Q: The target is bacterial single-stranded DNA-binding protein: MSQQVKVQLVGAKATDWKSDDGRHYDHVTLFGLIPMDTSQGNAVGQGVAEFKWQDSRNLVQLKGRTFPFEAVLELDYVSTGRGQKQVLTGVILPPLAQKP

The starting binder is a nanobody, numbered sequentially rather than by an antibody scheme: QVQLVESGGGLVQPGGSLRLSCAASGFTFKNNYMTWVRQAPGKGPEWIATILTNGLALYDDSTKGRFTISRDNAKNTLYLQMTSLKPEDTALYYCAKLAKPYVALSLSDYDYRGPGTQVTVSS

In silico complex, binder last:
């Protein structure tokens, strides 16, 4: 079951390349603000998390936007052979600007 | 047939408040993202806010903090609570249903909008 989380996006970067062992890296990395853990008194402000959005052609949906802006990320947790990992299953973006 | 009907507009002084309503029919309201858009004379349409099926909302920066979008799924009704109104908020306000509930890339992605309700902010 996916969760919808509102995140302030501060940037994005497309990756599209193939490693020497044949792996293809094809995604957009979204950079979003997250709370810092301040419970131990050694951190202030906000941190940045990375969210991988398949595939790299999705960068076109972010062009023309002024960063930072708020979006809603759809996140799921999937079981792997090594435990659970967070997967970005969707991105809900505000409409592109219609202001003159 | 989809039908959206806005109401609650009127003449108000700067600093005042209004609550707009949008009555929806002809689709499963609770399963659709809903949006407020406005258009001032001589300008193109401006997105104000979108509310998701679970109540999360996204806002345009120019009205963030002054306007609150909300929904009542039992009554098939969308609301816009407006406070601290300015003359720049004078416009025809419409509600709209998203054409693509996953991604709203532009205002052309909206299926339907109502005829709108006029808000005029003037001293």
């Amino acid at each position: 079951m996916s969760q919808q989380v509102k995140v302030q996006l501060v940037g994005a970067k497309a990756t599209d390349w193939k490693s020497d062992d044949g792996r293809h890296y094809d995604h957009v990395t979204l950079f979003g603000l997250i709370p810092m853990d301040t419970s131990q008194g050694n951190a202030v402000g906000q941190g940045v998390a990375e969210f991988k959005w398949q595939d790299s052609r999705n960068l076109v949906q972010l062009k023309g936007r002024t960063f930072p802006f708020e979006a809603v990320l759809e996140l799921d947790y999937v079981s792997t052979g090594r435990g659970q990992k967070q997967v970005l299953t969707g991105v809900i973006l505000p409409p592109l600007a219609q202001k003159p | 047939q989809v039908q959206l009907v806005e109401s609650g507009g009127g003449l108000v002084q700067p600093g005042g408040s209004l609550r707009l309503s949008c009555a929806a029919s002809g689709f499963t309201f609770k399963n659709n993202y809903m949006t407020w858009v406005r258009q001032a004379p001589g300008k193109g349409p401006e997105w104000i806010a979108t509310i998701l099926t679970n109540g999360l909302a996204l806002y345009d920066d120019s009205t963030k903090g002054r306007f609150t979008i909300s929904r009542d799924n039992a009554k098939n009704t969308l609301y816009l609570q407006m406070t601290s109104l300015k003359p720049e908020d004078t416009a025809l306000y419409y509600c709209a249903k998203l054409a693509k509930p996953y991604v709203a890339l532009s205002l052309s992605d909206y299926d339907y909008r109502g005829p709108g309700t006029q808000v005029t902010v003037s001293s």

A: Every structure and effect described here rests on computational prediction, not measurement.

Q: Is any binding penalty predicted from Y33W?

A: Yes, a large one. The binder's Y33, in CDR1, hydrogen-bonds to target Q4 and rests against target I92. Tryptophan is bulkier and lacks the hydroxyl, which may spoil both contacts, though this candidate cannot be placed reliably on the target.

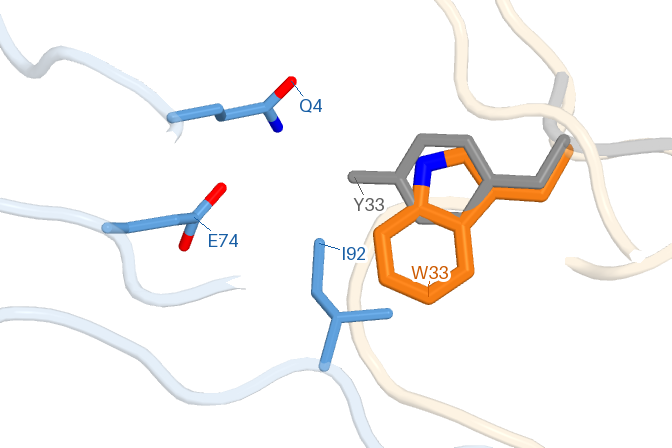
Y33W overlaid on the baseline pose, with the old side chain gray, the new one orange, and target Q4, E74 and I92 blue. Throughout, dashed lines are the polar contacts of just the one model drawn; the text goes by what most predictions agree on, which may be fewer bonds.

Q: Is the binder with Y33M expected to be weaker or stronger?

A: Weaker, with an uncertain pose. Methionine stays hydrophobic, but it probably cannot replace tyrosine's flat ring against target I92 or its hydrogen bond to Q4.

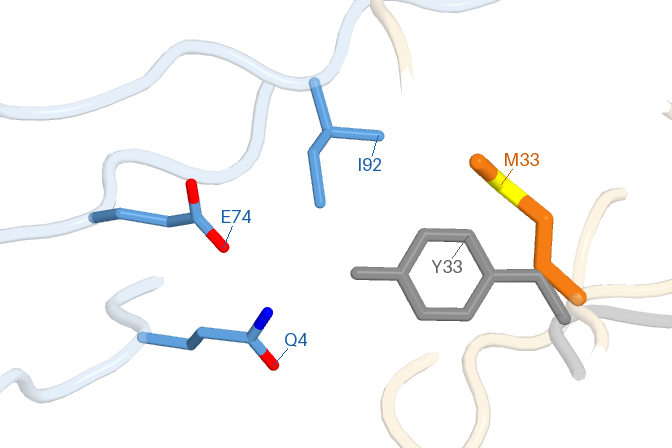
Y33M with target Q4, E74 and I92.

Q: Where does Y110R land relative to the baseline?

A: Below it in predicted binding. The binder's Y110, in CDR3, lies against target P95, and aromatic rings often pair well with proline. A flexible, charged arginine presumably suits that surface less, but there is no dependable structure to confirm it.

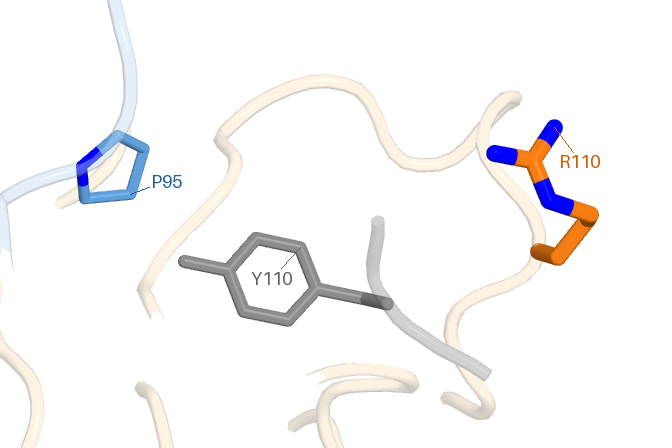
Y110R overlaid on the baseline pose, with target P95.

Q: Should Y102F count as a gain-of-binding substitution?

A: No, predicted binding is about the same, so it is not kept. With or without its hydroxyl, this CDR3 ring only grazes target V91 and I92, suggesting that the hydroxyl contributes little.

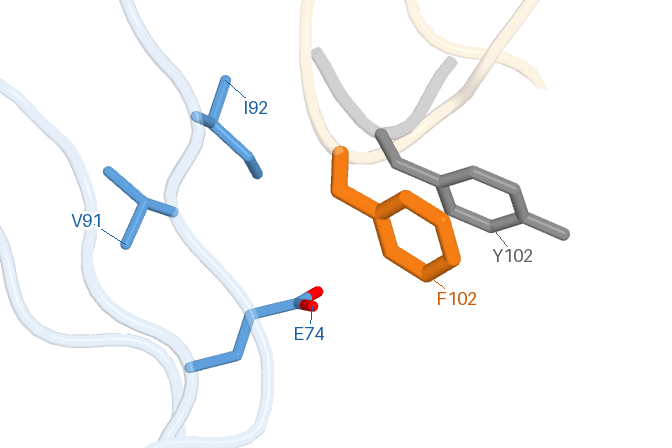
Y102F with target E74, V91 and I92.

Q: Will the target be bound less tightly after V103I?

A: No, about equally tightly in the prediction. The binder's V103, in CDR3, just brushes target Q61 and V91, while the longer isoleucine settles against target W53 and Q61. The closer contact brings no clear benefit, so valine stays.

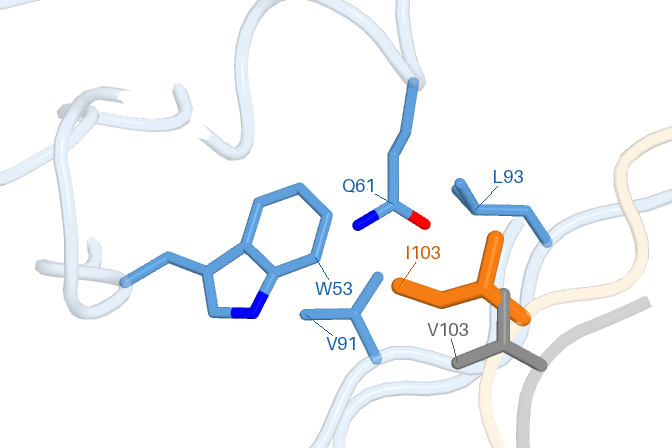
V103I with target W53, Q61, V91 and L93.

Q: Does L107K carry a binding penalty?

A: Yes, a penalty is predicted. The binder's L107, in CDR3, makes a nonpolar contact with target P95. Lysine's charge may be unwelcome against that ring, although the candidate's placement is uncertain.

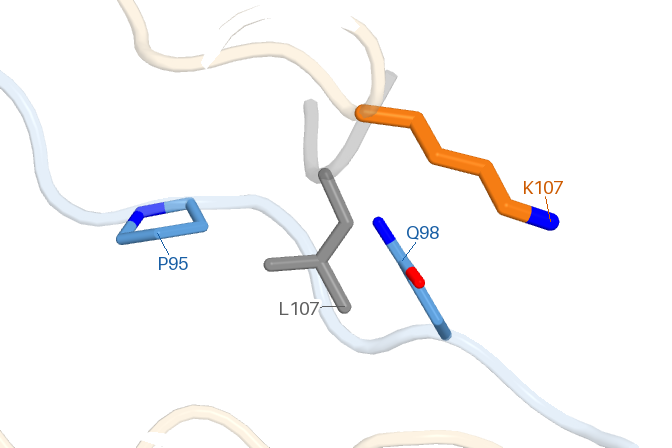
L107K with target P95 and Q98.

Q: Weaker or stronger: the binder with L58W?

A: Far weaker, as modelled. The binder's L58, in CDR2, nestles among target K6, E70, A71 and V72. Tryptophan may be too large for that space on the target's strands, and no trustworthy pose emerges.

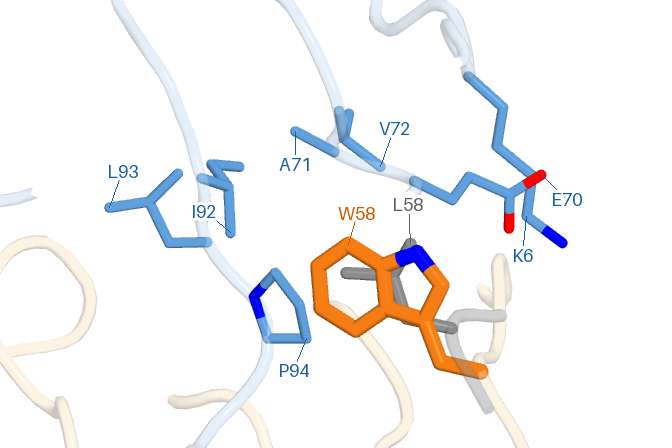
L58W with target residues including K6, E70, A71 and V72.

Q: How does Y33P compare with the baseline?

A: Its predicted binding falls far below, and its pose is unresolved. Proline lacks the reach and hydroxyl that tyrosine offers target I92 and Q4, and it may also distort the CDR1 backbone.

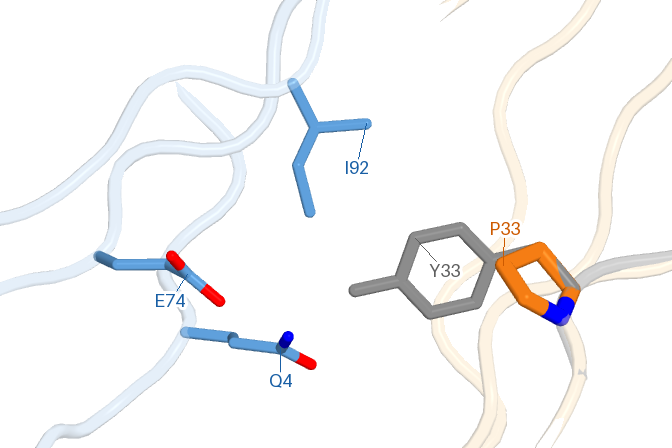
Y33P overlaid on the baseline pose, with target Q4, E74 and I92.

Q: Is L107G a gain-of-binding candidate?

A: No, it is predicted to lose binding. Glycine removes the side chain that meets target P95. No reliable pose is available, but losing leucine's nonpolar contact could explain both this result and the one for lysine.

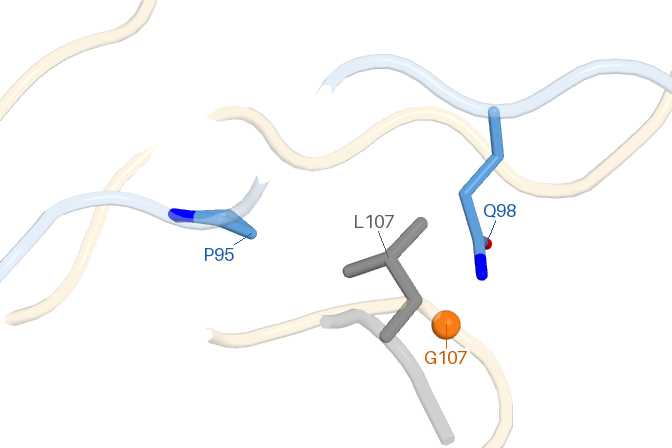
L107G with target P95 and Q98.

Q: Is the target held less tightly after L58M?

A: Yes, by prediction, and the binding geometry is unclear. Since both methionine and tryptophan fall short, the patch around target V72 seems to need leucine's compact, branched shape as well as its hydrophobicity.

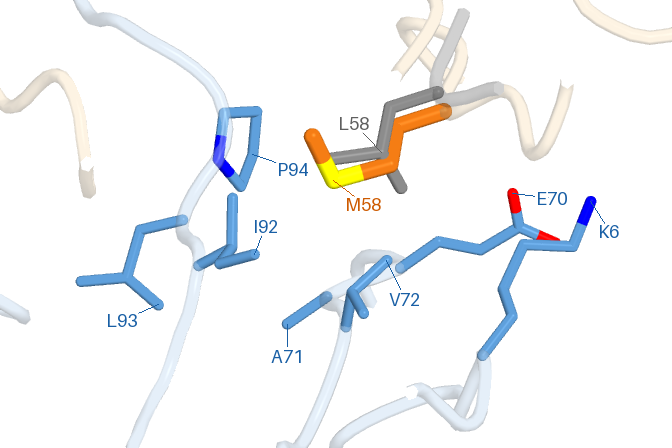
L58M with target residues including K6, E70, A71 and V72.

Q: Any binding penalty from L56I?

A: None; it is a predicted bonus, and this candidate becomes the baseline. Leucine at this CDR2 position touches target Q4, while isoleucine touches both Q4 and K6. Branching closer to the backbone may fit it better against the carbon stems of those polar side chains.

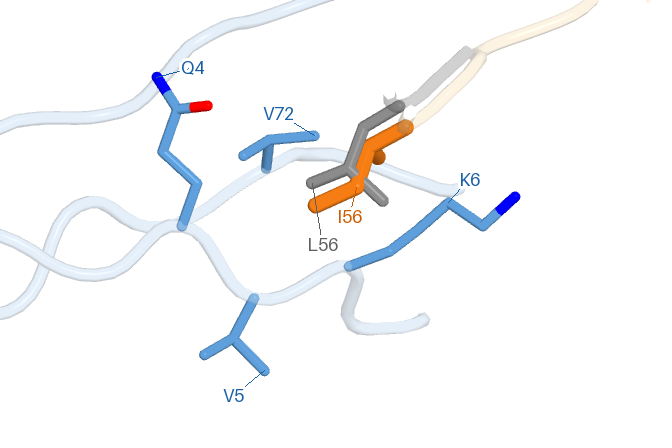
L56I with target Q4, V5, K6 and V72.

Q: Does adding K100G make the binder weaker or stronger?

A: Far stronger in the prediction, so it joins L56I in the baseline. Neither lysine nor glycine at this CDR3 position keeps a steady contact with the target. Further along the loop, however, binder V103 now meets target I92 and P95, and binder S106 meets target L96. The effect looks indirect: glycine's small size or backbone freedom may let CDR3 settle against the target.

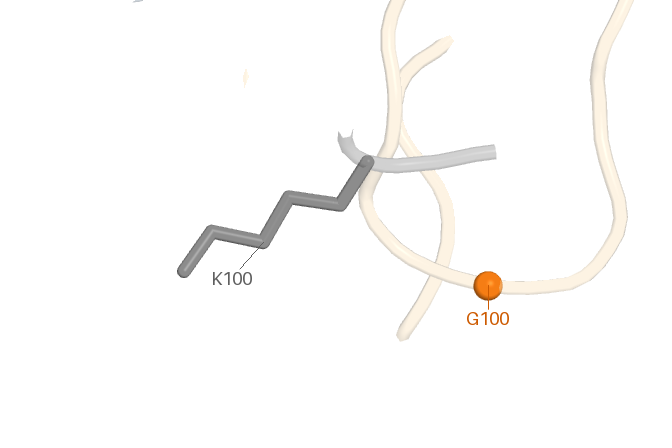
K100G with the old binder overlaid on the new pose and no target residue near enough to draw.

Q: Where does L107N land relative to this baseline?

A: Far below it in computed binding. In the baseline, binder L107 lies against target P95 and A97 and forms a backbone hydrogen bond with target L96. Polar asparagine only skims target P95, L96 and Q98, and the pose shifts.

Binder V103 leaves target I92 and P95 for W53 and a backbone bond with L93, while binder L105 switches its backbone bond from target L96 to L93. Leucine therefore seems to help hold the loop in register.

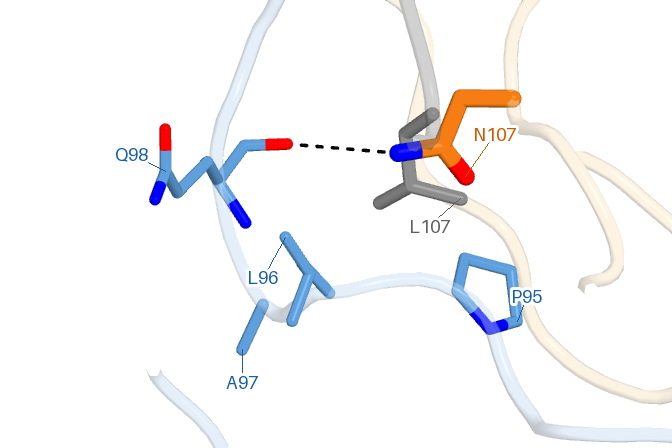
L107N with target P95, L96, A97 and Q98.

Q: Should L52V be considered a gain-of-binding substitution?

A: No, it loses a great deal of predicted binding. The binder's L52, in CDR2, sits against target V72, and the shorter valine touches both V72 and Q4. Nearby, binder Y33 gains contact with target Q4 and a hydrogen bond to E74, and binder T53 bonds to target Q4.

However, binder N54 and I56 lose their hold on target Q4, and binder V103 loses target I92. The rearranged contacts are apparently a poor trade for the old ones.

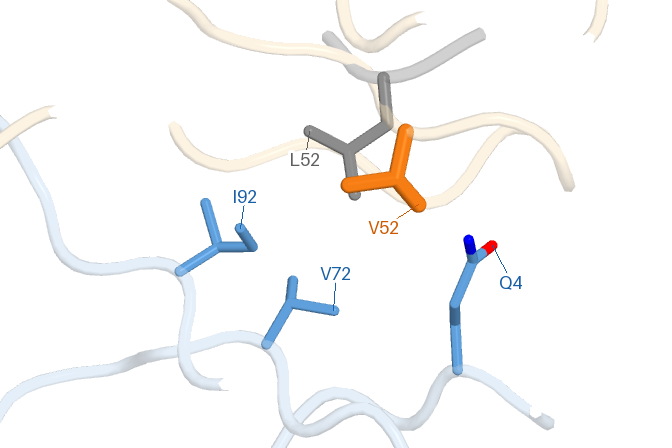
L52V with target Q4, V72 and I92.

Q: Will the target be bound less tightly after L107I?

A: Yes, looser binding is expected. Isoleucine keeps the backbone bond to target L96 and the contact with A97 but gives up P95, and binder S106 loses target L96 and Q98. Even an isomer of leucine seems to have a less suitable shape here.

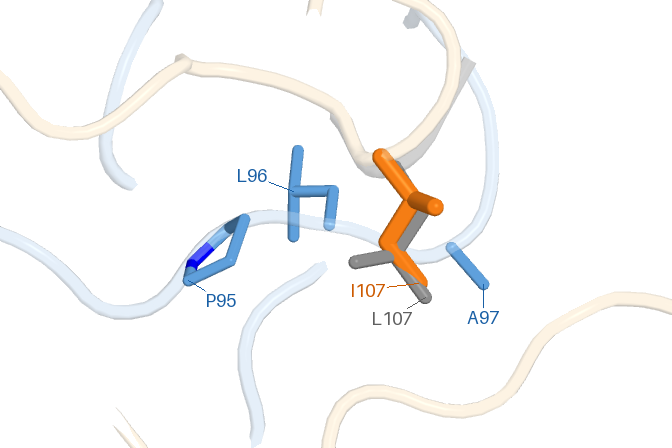
L107I with target P95, L96 and A97.

Q: Is there a binding penalty from T50L?

A: Yes, a large predicted one. The binder's T50, in CDR2, hardly reaches target P95, and leucine makes only glancing contact with I92, L93 and P95. Binder L58 gains target P94, but binder V103 loses target P95, and binder S106 loses target L96 and K99. The extra bulk may disturb the seating of CDR3.

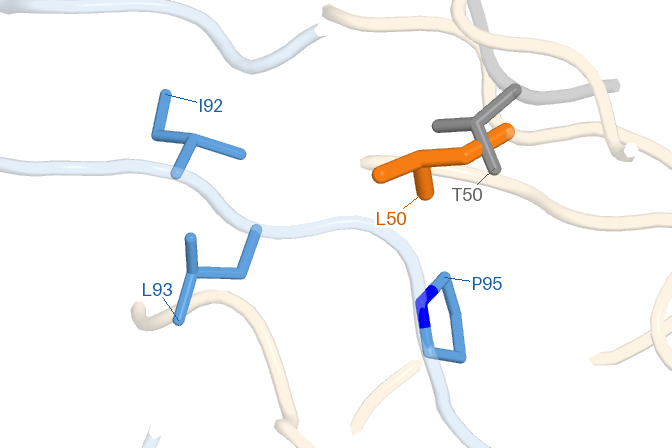
T50L with target I92, L93 and P95.

Q: Weaker or stronger with L52Y?

A: Far weaker by prediction, with no convincing pose. Tyrosine may crowd the space where leucine meets target V72. Together with the valine result, that suggests a narrow tolerance for size and shape.

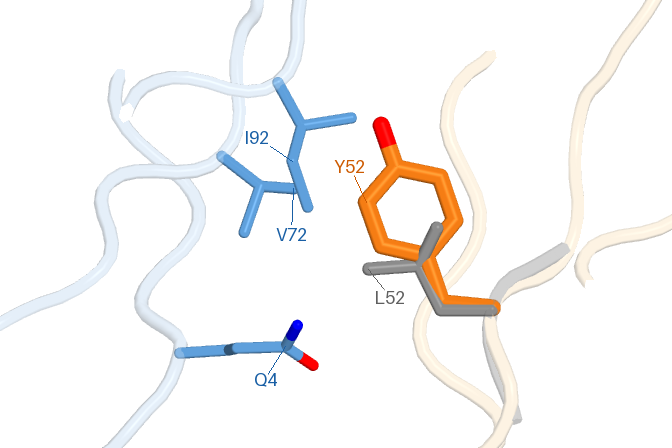
L52Y overlaid on the baseline pose, with target Q4, V72 and I92.

Q: Where does Y110Q stand against the baseline?

A: Far below it in modelled binding. Its placement is doubtful, but glutamine, like arginine, removes the aromatic face that lies on target P95, which plausibly accounts for both losses.

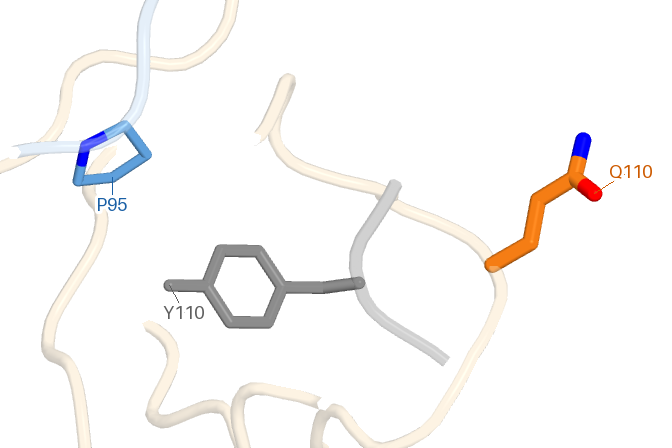
Y110Q overlaid on the baseline pose, with target P95.

Q: Does I56D qualify as a gain-of-binding substitution?

A: No, predicted binding drops sharply. The binder's I56 leans on target Q4 and K6. Aspartate could in principle pair with that lysine, but no reliable pose supports this, and nonpolar packing probably matters more here than an opposite charge.

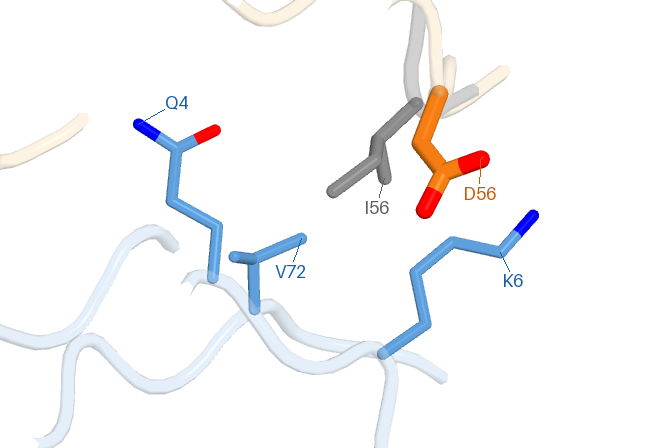
I56D with target Q4, K6 and V72.

Q: Which design comes out best overall?

A: The L56I+K100G design, which is predicted to bind far better than the start, with moderate confidence in its interface: QVQLVESGGGLVQPGGSLRLSCAASGFTFKNNYMTWVRQAPGKGPEWIATILTNGIALYDDSTKGRFTISRDNAKNTLYLQMTSLKPEDTALYYCAKLAGPYVALSLSDYDYRGPGTQVTVSS

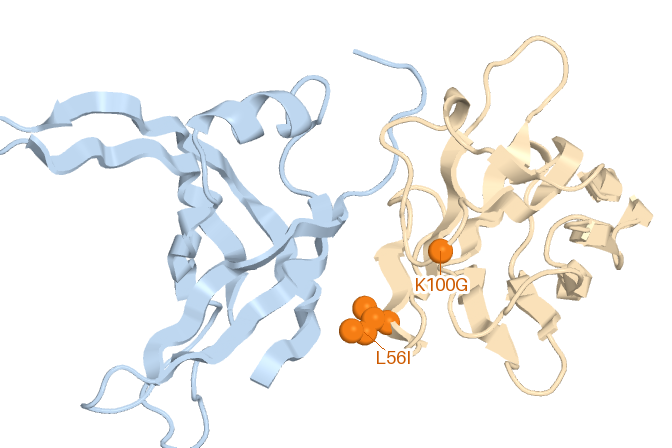
The final complex, with the target pale blue, the binder pale orange and the L56I+K100G positions as orange spheres.

Q: What does this target want from a binder?

A: Along the target's strands, the predictions favor closely fitted, branched hydrophobic side chains in CDR2: I56 against target Q4 and K6, L52 against target V72, and L58 against target K6 and E70 through V72. They also favor tyrosine at binder position 33, serving target Q4 and I92.

Along the target's loop from P94 to P100, they favor binder L107 and the aromatic Y110 around target P95. Glycine at binder position 100 appears to help CDR3 lie against this stretch without making a steady contact itself.

Other modelled contacts are untested by substitution. Binder N54 and the A57 backbone hydrogen-bond to target Q4 and K6, respectively, framework W47 covers target P94 and P95, and binder L105 and S106 follow the target's loop. Salt bridges link binder K64 to target E70 and binder D109 to target K99.

The predictions argue against large aromatics at binder positions 52 and 58, leucine at 50, aspartate at 56, polar residues or glycine at 107, and replacing Y33 or Y110. Even the conservative L52V, L58M and L107I lose predicted binding, so side-chain shape appears to matter alongside hydrophobicity.